# Substitutions in a minibinder against a DUF4332 domain-containing protein

The target was a DUF4332 domain-containing protein from Cyanobacteriota.

Target sequence: MNIPHQYRSPMASPAYPLEQLPGLSATHAQGMARLGLTSTDQLRRYGATIDHRQTLAKKIQVPLRYVTKWVILAELARVPAVGCEFNGLLLHAGIISVAQLADATAQGLYTRLRRLHVATLQRNDLCPTPDQVSLWIQQAKVLARSA

Starting binder sequence: MIKKYFKELFEEQLKYFNEENIMEFRAKSQEKLFEATKEFEEEIEKIEDEKERKEKEKDLEEGQQDYEDYFAKHLYKFLQ

In silico complex, binder last:
Amino acid sequence: MNIPHQYRSPMASPAYPLEQLPGLSATHAQGMARLGLTSTDQLRRYGATIDHRQTLAKKIQVPLRYVTKWVILAELARVPAVGCEFNGLLLHAGIISVAQLADATAQGLYTRLRRLHVATLQRNDLCPTPDQVSLWIQQAKVLARSA
Amino acid sequence: MIKKYFKELFEEQLKYFNEENIMEFRAKSQEKLFEATKEFEEEIEKIEDEKERKEKEKDLEEGQQDYEDYFAKHLYKFLQ
């Protein structure tokens, strides 16, 4: 017992069913499940290396870039306020890791997201608020320190 | 011109981009952006005229944003 642990408890990172990742179909999810990958946390851990991404791409018969995209999306979903709702938007804005998100400024990232929203992709017509962007960055900083 | 420099810097890095090195490419590209930014900041700090200094600071900020936009656009197209 003995642990003054309430203040040192790290933020829990969520895990999602793989089908919540943009572009990942039920057929893709079945292929991954046969290999033991059923959540975004499992996918990002396995796919951290290029060799594993190549192996996965071959086994489920998709281009390597699909696996790389899904691994990036799974990594970004570690941020609770981002999840699978905003991971695609962040990728579209050029964010490919929690570390990169943690280093962003709220003003700079919000400006880039506004430019992207004006340029308009129908699936990305949700424009997050500055407070949401600040929260994403703050949560990313916590996760990056835990690495 | 600062913005042109950043565009050309990105285009040089893009020559080495491929499907297998996306993560390394991003890290290297950011190193180059950081290095160039530091050099421009040192030059701008030496400008005595406040109006000219602020104009160059704005150009630097815009160039950094353009550089990030170039990466985002190329990555997005590549991952489709």

All structures and binding effects described here were computed, and only experiments could confirm them.

## The loop before binder helix 2

The first mutant, E19L with E20Q, was predicted to impair binding relative to the starting design, which remained the parent. Binder Glu19 had hydrogen-bonded to the backbone of target Leu64 and Arg65, and Glu20 to target Gln54. Leucine lay against target Leu64, Arg65 and Thr68, but its side chain cannot form hydrogen bonds, and Gln20 only grazed the surface. The added packing probably did not repay the lost polar contacts.

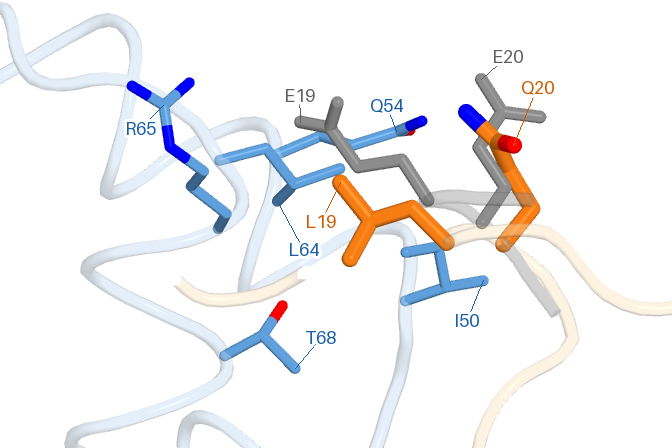
E19L and E20Q near target Gln54, Leu64, Arg65 and Thr68, with old side chains gray, new ones orange and target residues blue. Dashes in these pictures mark polar contacts in a single prediction; the text goes by what most predictions agree on, which may be fewer bonds.

E19W with R26Q also came out behind in the prediction. Binder Trp19 found no lasting contact to replace the glutamate's hydrogen bonds. In helix 2, Gln26 rested on target Ile96, as arginine had, and also reached target Gln100. Binder Met23 and Phe71 gained packing, while Ala72 left target Ala93. The disengaged loop residue was a plausible cost, though its effect was not isolated.

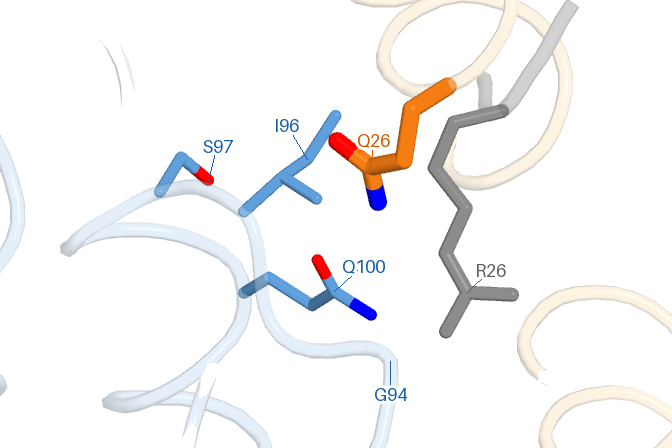
R26Q beside target Gly94, Ile96 and Gln100.

## Helix 3 and the binder's N-terminal half

The combination of E68N, D69E, F78Y and L79I, all in helix 3, was expected to reduce affinity sharply. The mutant could not be placed reliably on the target, so its contacts were unknown. In the parent, Glu68 had leaned on target Arg112, Asp69 had formed a salt bridge with target Arg115, and Leu79 had lain against target Lys69 and Leu91. Phe78 had been marginal. Reshaping several contacting side chains at once may have spoiled the fit.

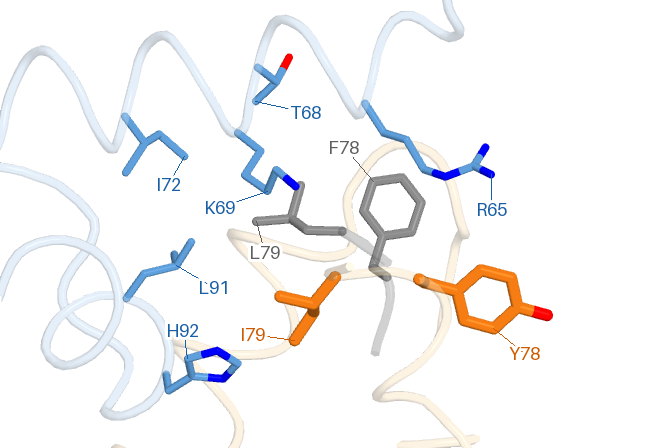
L79I and F78Y near target Arg65, Lys69 and Leu91.

K4E in helix 1, paired with N21L in the loop, was computed to be strongly unfavorable. Neither position held a steady contact with the target before or after, so the contacts did not explain the result. An effect on the binder's own fold was possible.

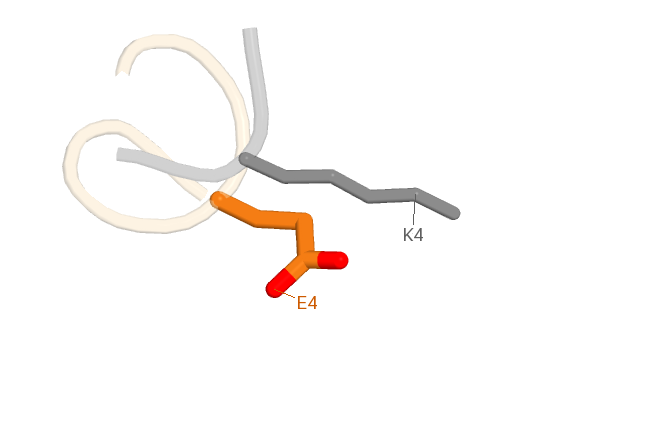
K4E, with no target residue near enough to draw.

F78Y with Q80V left predicted binding about the same, and the parent was retained. Binder Tyr78 skimmed target Arg65, as phenylalanine had. The terminal residue traded faint contact with target Arg65 and Tyr66 for equally faint contact with Lys69 and His92. The binder also adopted a different pose, making the side chains hard to compare directly.

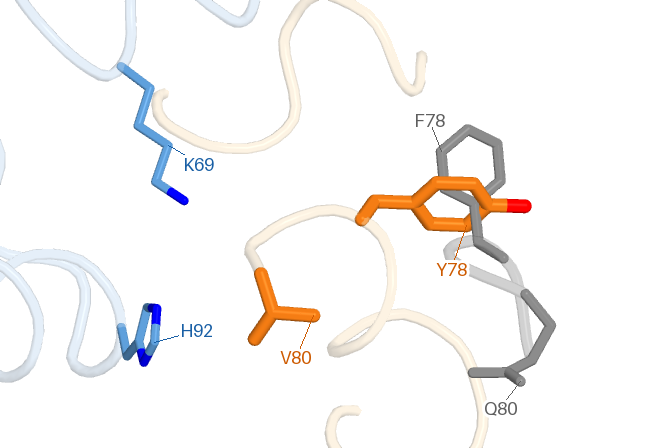
Q80V and F78Y with target Lys69 and His92, the old binder laid onto the new pose.

With N21L and I22P, the modelled interface deteriorated badly, and no dependable pose emerged. Binder Asn21 had made no steady contact, and Ile22, at the start of helix 2, had only brushed target Thr68 and Ile96. Proline restricts the backbone and could have altered the entry into that helix, although N21L had already appeared in a poor mutant without it.

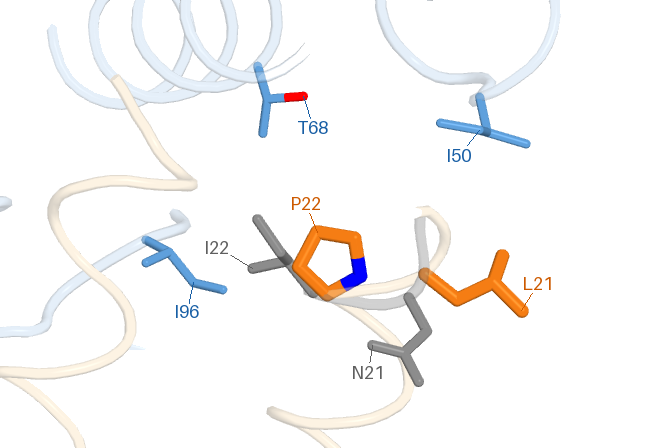
I22P and N21L laid onto the parent's pose, near target Ile50, Thr68 and Ile96.

E19Y with E68Y was predicted to impair binding severely, leaving the binder's placement uncertain. Both parent glutamates had touched the target, one at the backbone of Leu64 and Arg65, the other at Arg112. Bulky, neutral rings may have been poor substitutes for flexible acids beside these arginines.

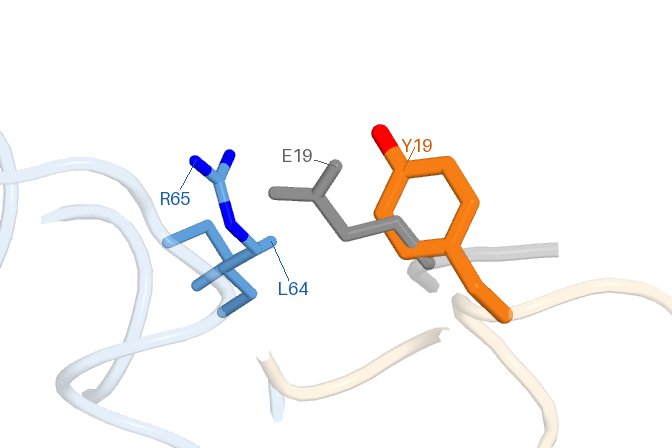
E19Y beside target Leu64 and Arg65.

E19W with M23W came out level in the prediction and was not carried forward. Binder Trp19 gave up the glutamate's hydrogen bonds and only glanced off target Thr68. In helix 2, Trp23 kept methionine's contacts with target Ile72 and Ile96, spread onto Arg53, Thr68 and Val71, and hydrogen-bonded to the Ile96 backbone. This partly hydrophobic patch apparently had room for a large ring, whose gains may have offset the loss at position 19.

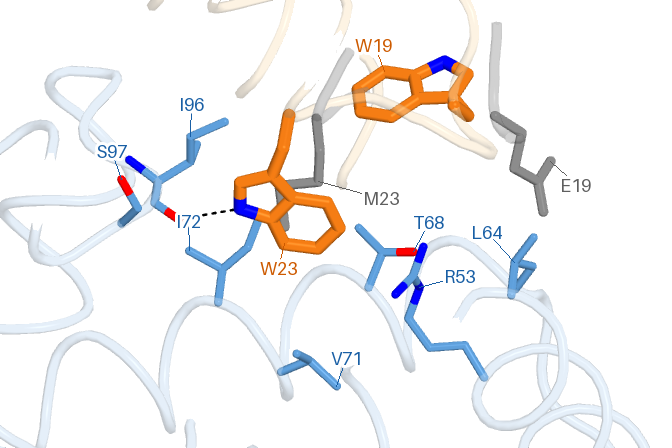
M23W and E19W with target Arg53, Thr68, Val71, Ile72 and Ile96.

## The two ends of the interface

Y76E with F78V, near the end of helix 3, was predicted to improve binding, and this mutant became the parent. Binder Tyr76 had rested on target His92, which glutamate scarcely reached, and position 78 stayed at the fringe of target Arg65. Elsewhere, binder Met23 exchanged target Ile72 for Arg53, and Phe71 gained target Ile96. The local contacts offered no clear reason for the gain, but removing the aromatic rings may have let the binder settle differently.

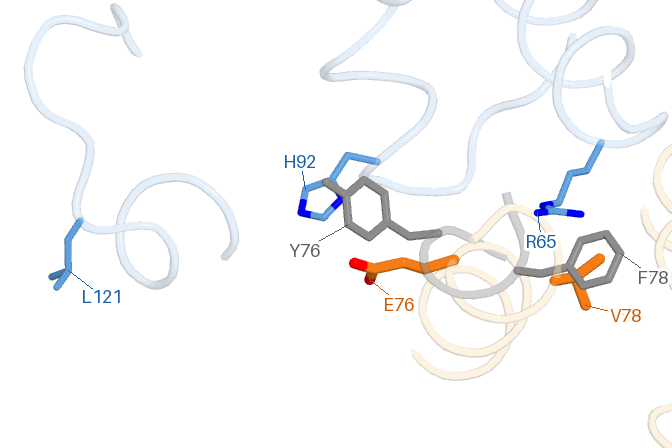
Y76E and F78V near target Arg65 and His92.

N21H with Q80N was computed to be unfavorable against this new parent. Binder His21 reached target Ile50, and neighboring Glu20 gained contacts with target Ile50 and Arg53. At the C-terminus, however, the backbone hydrogen bond from Gln80 to target Arg65 gave way to a bond between Asn80 and target Lys69, and binder Leu79 lost its packing on Arg65. The loosened hold on that arginine may have outweighed the gains in the loop.

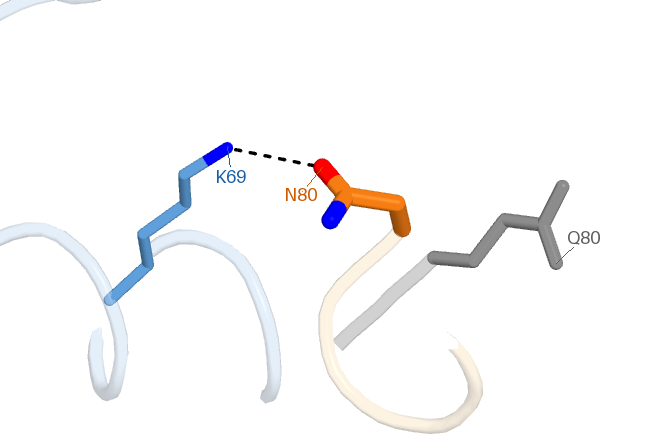
Q80N beside target Lys69.

## Helix 3 along the target's basic surfaces

A mutant combining N21H, D69I, F71I and L75I was expected to enhance affinity and became the next parent. Binder Asp69 had formed salt bridges with target Arg112 and Arg115, whereas isoleucine packed against both and reached Leu116. Arginine has a hydrocarbon stem beneath its charged tip, which could explain why a nonpolar partner suited this site. Binder Ile71 gave up phenylalanine's contacts with target Gly94 and Ile96, while His21 and Ile75 touched only lightly. Binder Glu20 again engaged target Ile50 and Arg53, and Met23 packed on Ile96. No single substitution could be credited.

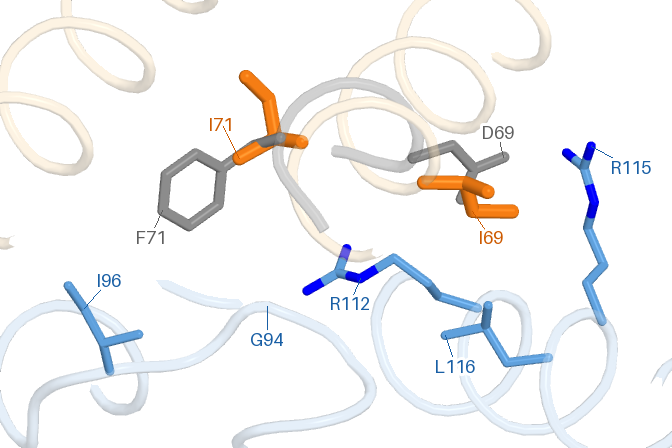
D69I and F71I with target Gly94, Ile96, Arg112, Arg115 and Leu116.

E68W with Q80L came out far behind in the prediction. Binder Trp68 still lay on target Arg112. Leu80 packed against target Lys69, Leu91 and His92, but its backbone no longer bonded to Arg65, and binder Glu20 lost target Ile50 and Arg53. Weakening both ends of the interface may have contributed, though the contacts did not clearly account for so large a drop.

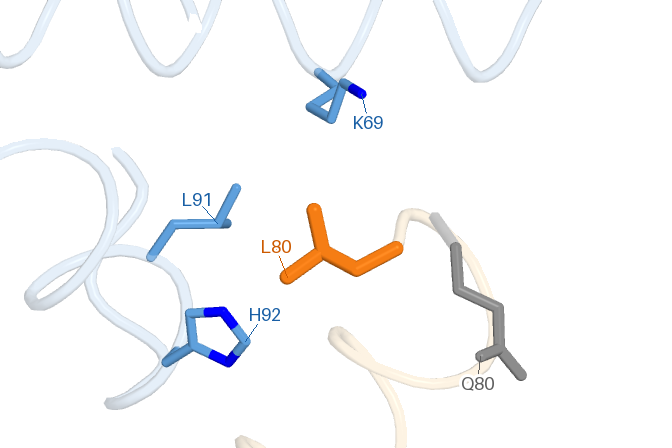
Q80L with target Lys69, Leu91 and His92.

Introducing Q65Y, I69Y, L79Y and Q80Y together made the modelled interface deteriorate greatly, with no trustworthy bound arrangement. Binder Gln65 had hydrogen-bonded to the backbone of target Gly108 and packed against Thr111 and Arg112. Binder Ile69 had covered the neighboring arginines, and Leu79 and Gln80 had held the region around target Arg65. Tyrosines may have been too bulky for one or more of these close contacts.

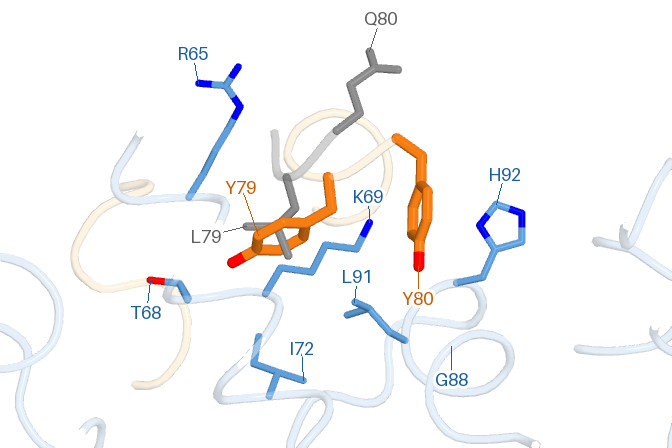
L79Y and Q80Y near target Arg65, Thr68, Lys69 and Leu91.

E68L with V78Q made little difference to predicted binding, so the parent stayed. Binder Leu68 packed on target Arg112 as glutamate had, suggesting that a negative charge was dispensable there. Gln78 remained peripheral to target Arg65. Binder Glu20 lost target Ile50 and Arg53, and Gln65 lost target Thr111, with no evident net penalty.

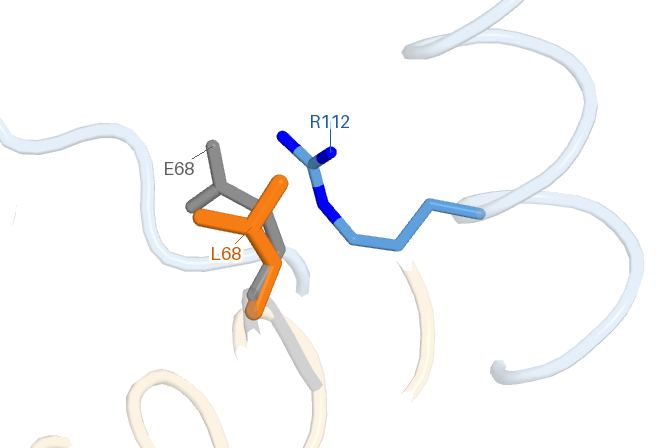
E68L against target Arg112.

E19F, Q65L, E68D and A72L together were computed to be highly unfavorable, and the pose was unresolved. By this stage binder Glu19 only grazed target Arg65, so helix 3 had more to lose. Leucine at 65 could not reproduce glutamine's hydrogen bond to target Gly108, and aspartate shortened the side chain facing target Arg112. Binder Ala72 had sat against target Ala93, where leucine may not have fitted.

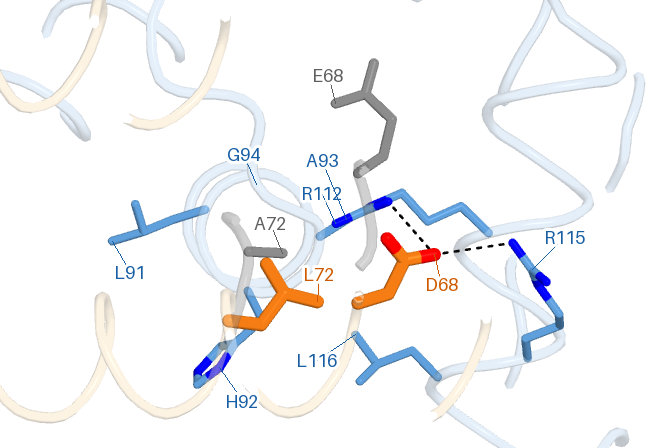
A72L and E68D near target Ala93, Gly94 and Arg112.

L79I with Q80S was predicted to impair binding. Binder Ser80 preserved the backbone hydrogen bond to target Arg65, so that bond alone was not enough. Leu79 had packed on target Arg65, Thr68 and Lys69, while isoleucine kept only Lys69 and picked up Leu91. Branching closer to the backbone may have suited this surface less well, although the serine could also have contributed.

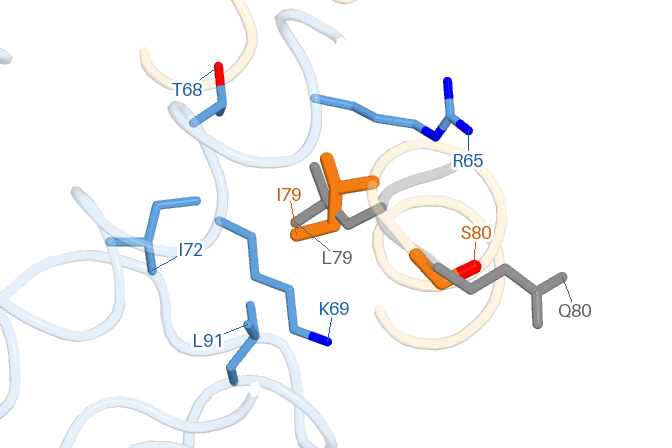
L79I and Q80S with target Arg65, Thr68, Lys69 and Leu91.

E68R with Q80E was expected to reduce affinity greatly, and the binder's position could not be established. An arginine at binder position 68 would have faced target Arg112, making charge repulsion a reasonable suspect. Whether Glu80 could keep the parent's backbone bond to target Arg65 was unknown.

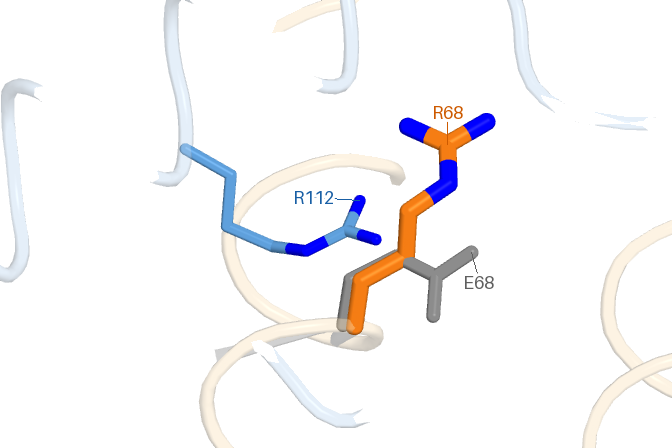
E68R beside target Arg112, laid onto the parent's pose.

## Helices 2 and 3 near target Asp103 and Ala93

With F34K and E68L, the modelled interface improved, and the mutant became the parent. Binder Phe34 in helix 2 had made no steady contact, but lysine formed a salt bridge with target Asp103. Leu68 maintained packing on target Arg112, and binder Gln65 gained a hydrogen bond to that arginine. Binder Arg26 no longer sat close to the like-charged Arg112, while Glu20 lost its bond to target Arg53. Because E68L had been neutral alongside V78Q, the new salt bridge was the likelier source of the gain, though F34K was never tried alone.

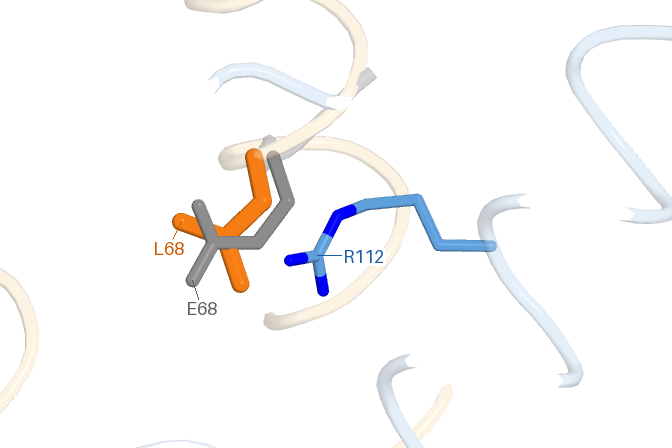
E68L next to target Arg112.

H21Y with A72N came out well behind in the prediction, without a credible pose, and was not kept. Binder His21 had packed on target Ile50, and Ala72 on target Ala93. Asparagine, like leucine earlier, may have been too large for that close approach, but the larger ring at position 21 could not be ruled out.

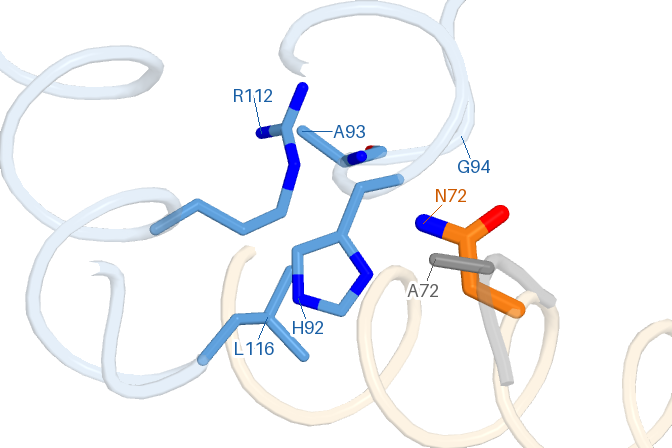
A72N laid onto the parent's pose, near target His92, Ala93 and Gly94.

## What the predictions favor for this target

The best design was the parent produced by F34K and E68L, which also carried N21H, D69I, F71I, L75I, Y76E and F78V. It came out far ahead of the start in the prediction, with a confidently modelled interface.

Final binder sequence: MIKKYFKELFEEQLKYFNEEHIMEFRAKSQEKLKEATKEFEEEIEKIEDEKERKEKEKDLEEGQQDYLIYIAKHIEKVLQ

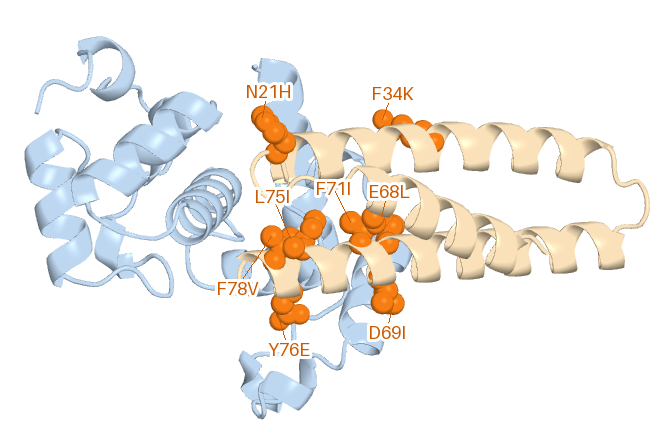
The final complex, with the target pale blue, the binder pale orange and side chains that differ from the start as orange spheres.

The predictions favored mixed polar and aliphatic contacts around target Arg112, Arg115 and Leu116. Binder Leu68 and Ile69 supplied packing, Gln65 hydrogen-bonded to target Gly108 and Arg112, and Asp66 paired with Arg115. A positive side chain at binder position 34 complemented target Asp103, and a small one at 72 suited target Ala93.

Target Ile96 was covered by binder Met23, Arg26 and Ile75, and position 23 appeared to tolerate a larger hydrophobic residue. In the loop, binder Glu20 and His21 rested on target Leu64 and Ile50, respectively. At the other end, binder Glu76 hydrogen-bonded to target His92, and the predictions favored keeping Leu79 against target Arg65, Thr68, Lys69 and Leu91, with the Gln80 backbone bonded to Arg65.

The predictions argued against aromatic or positive residues at binder position 68, larger residues at 72, replacement of Gln65 or Leu79, and leucine at 21 or proline at 22. Since every mutant combined substitutions, these preferences remained inferences.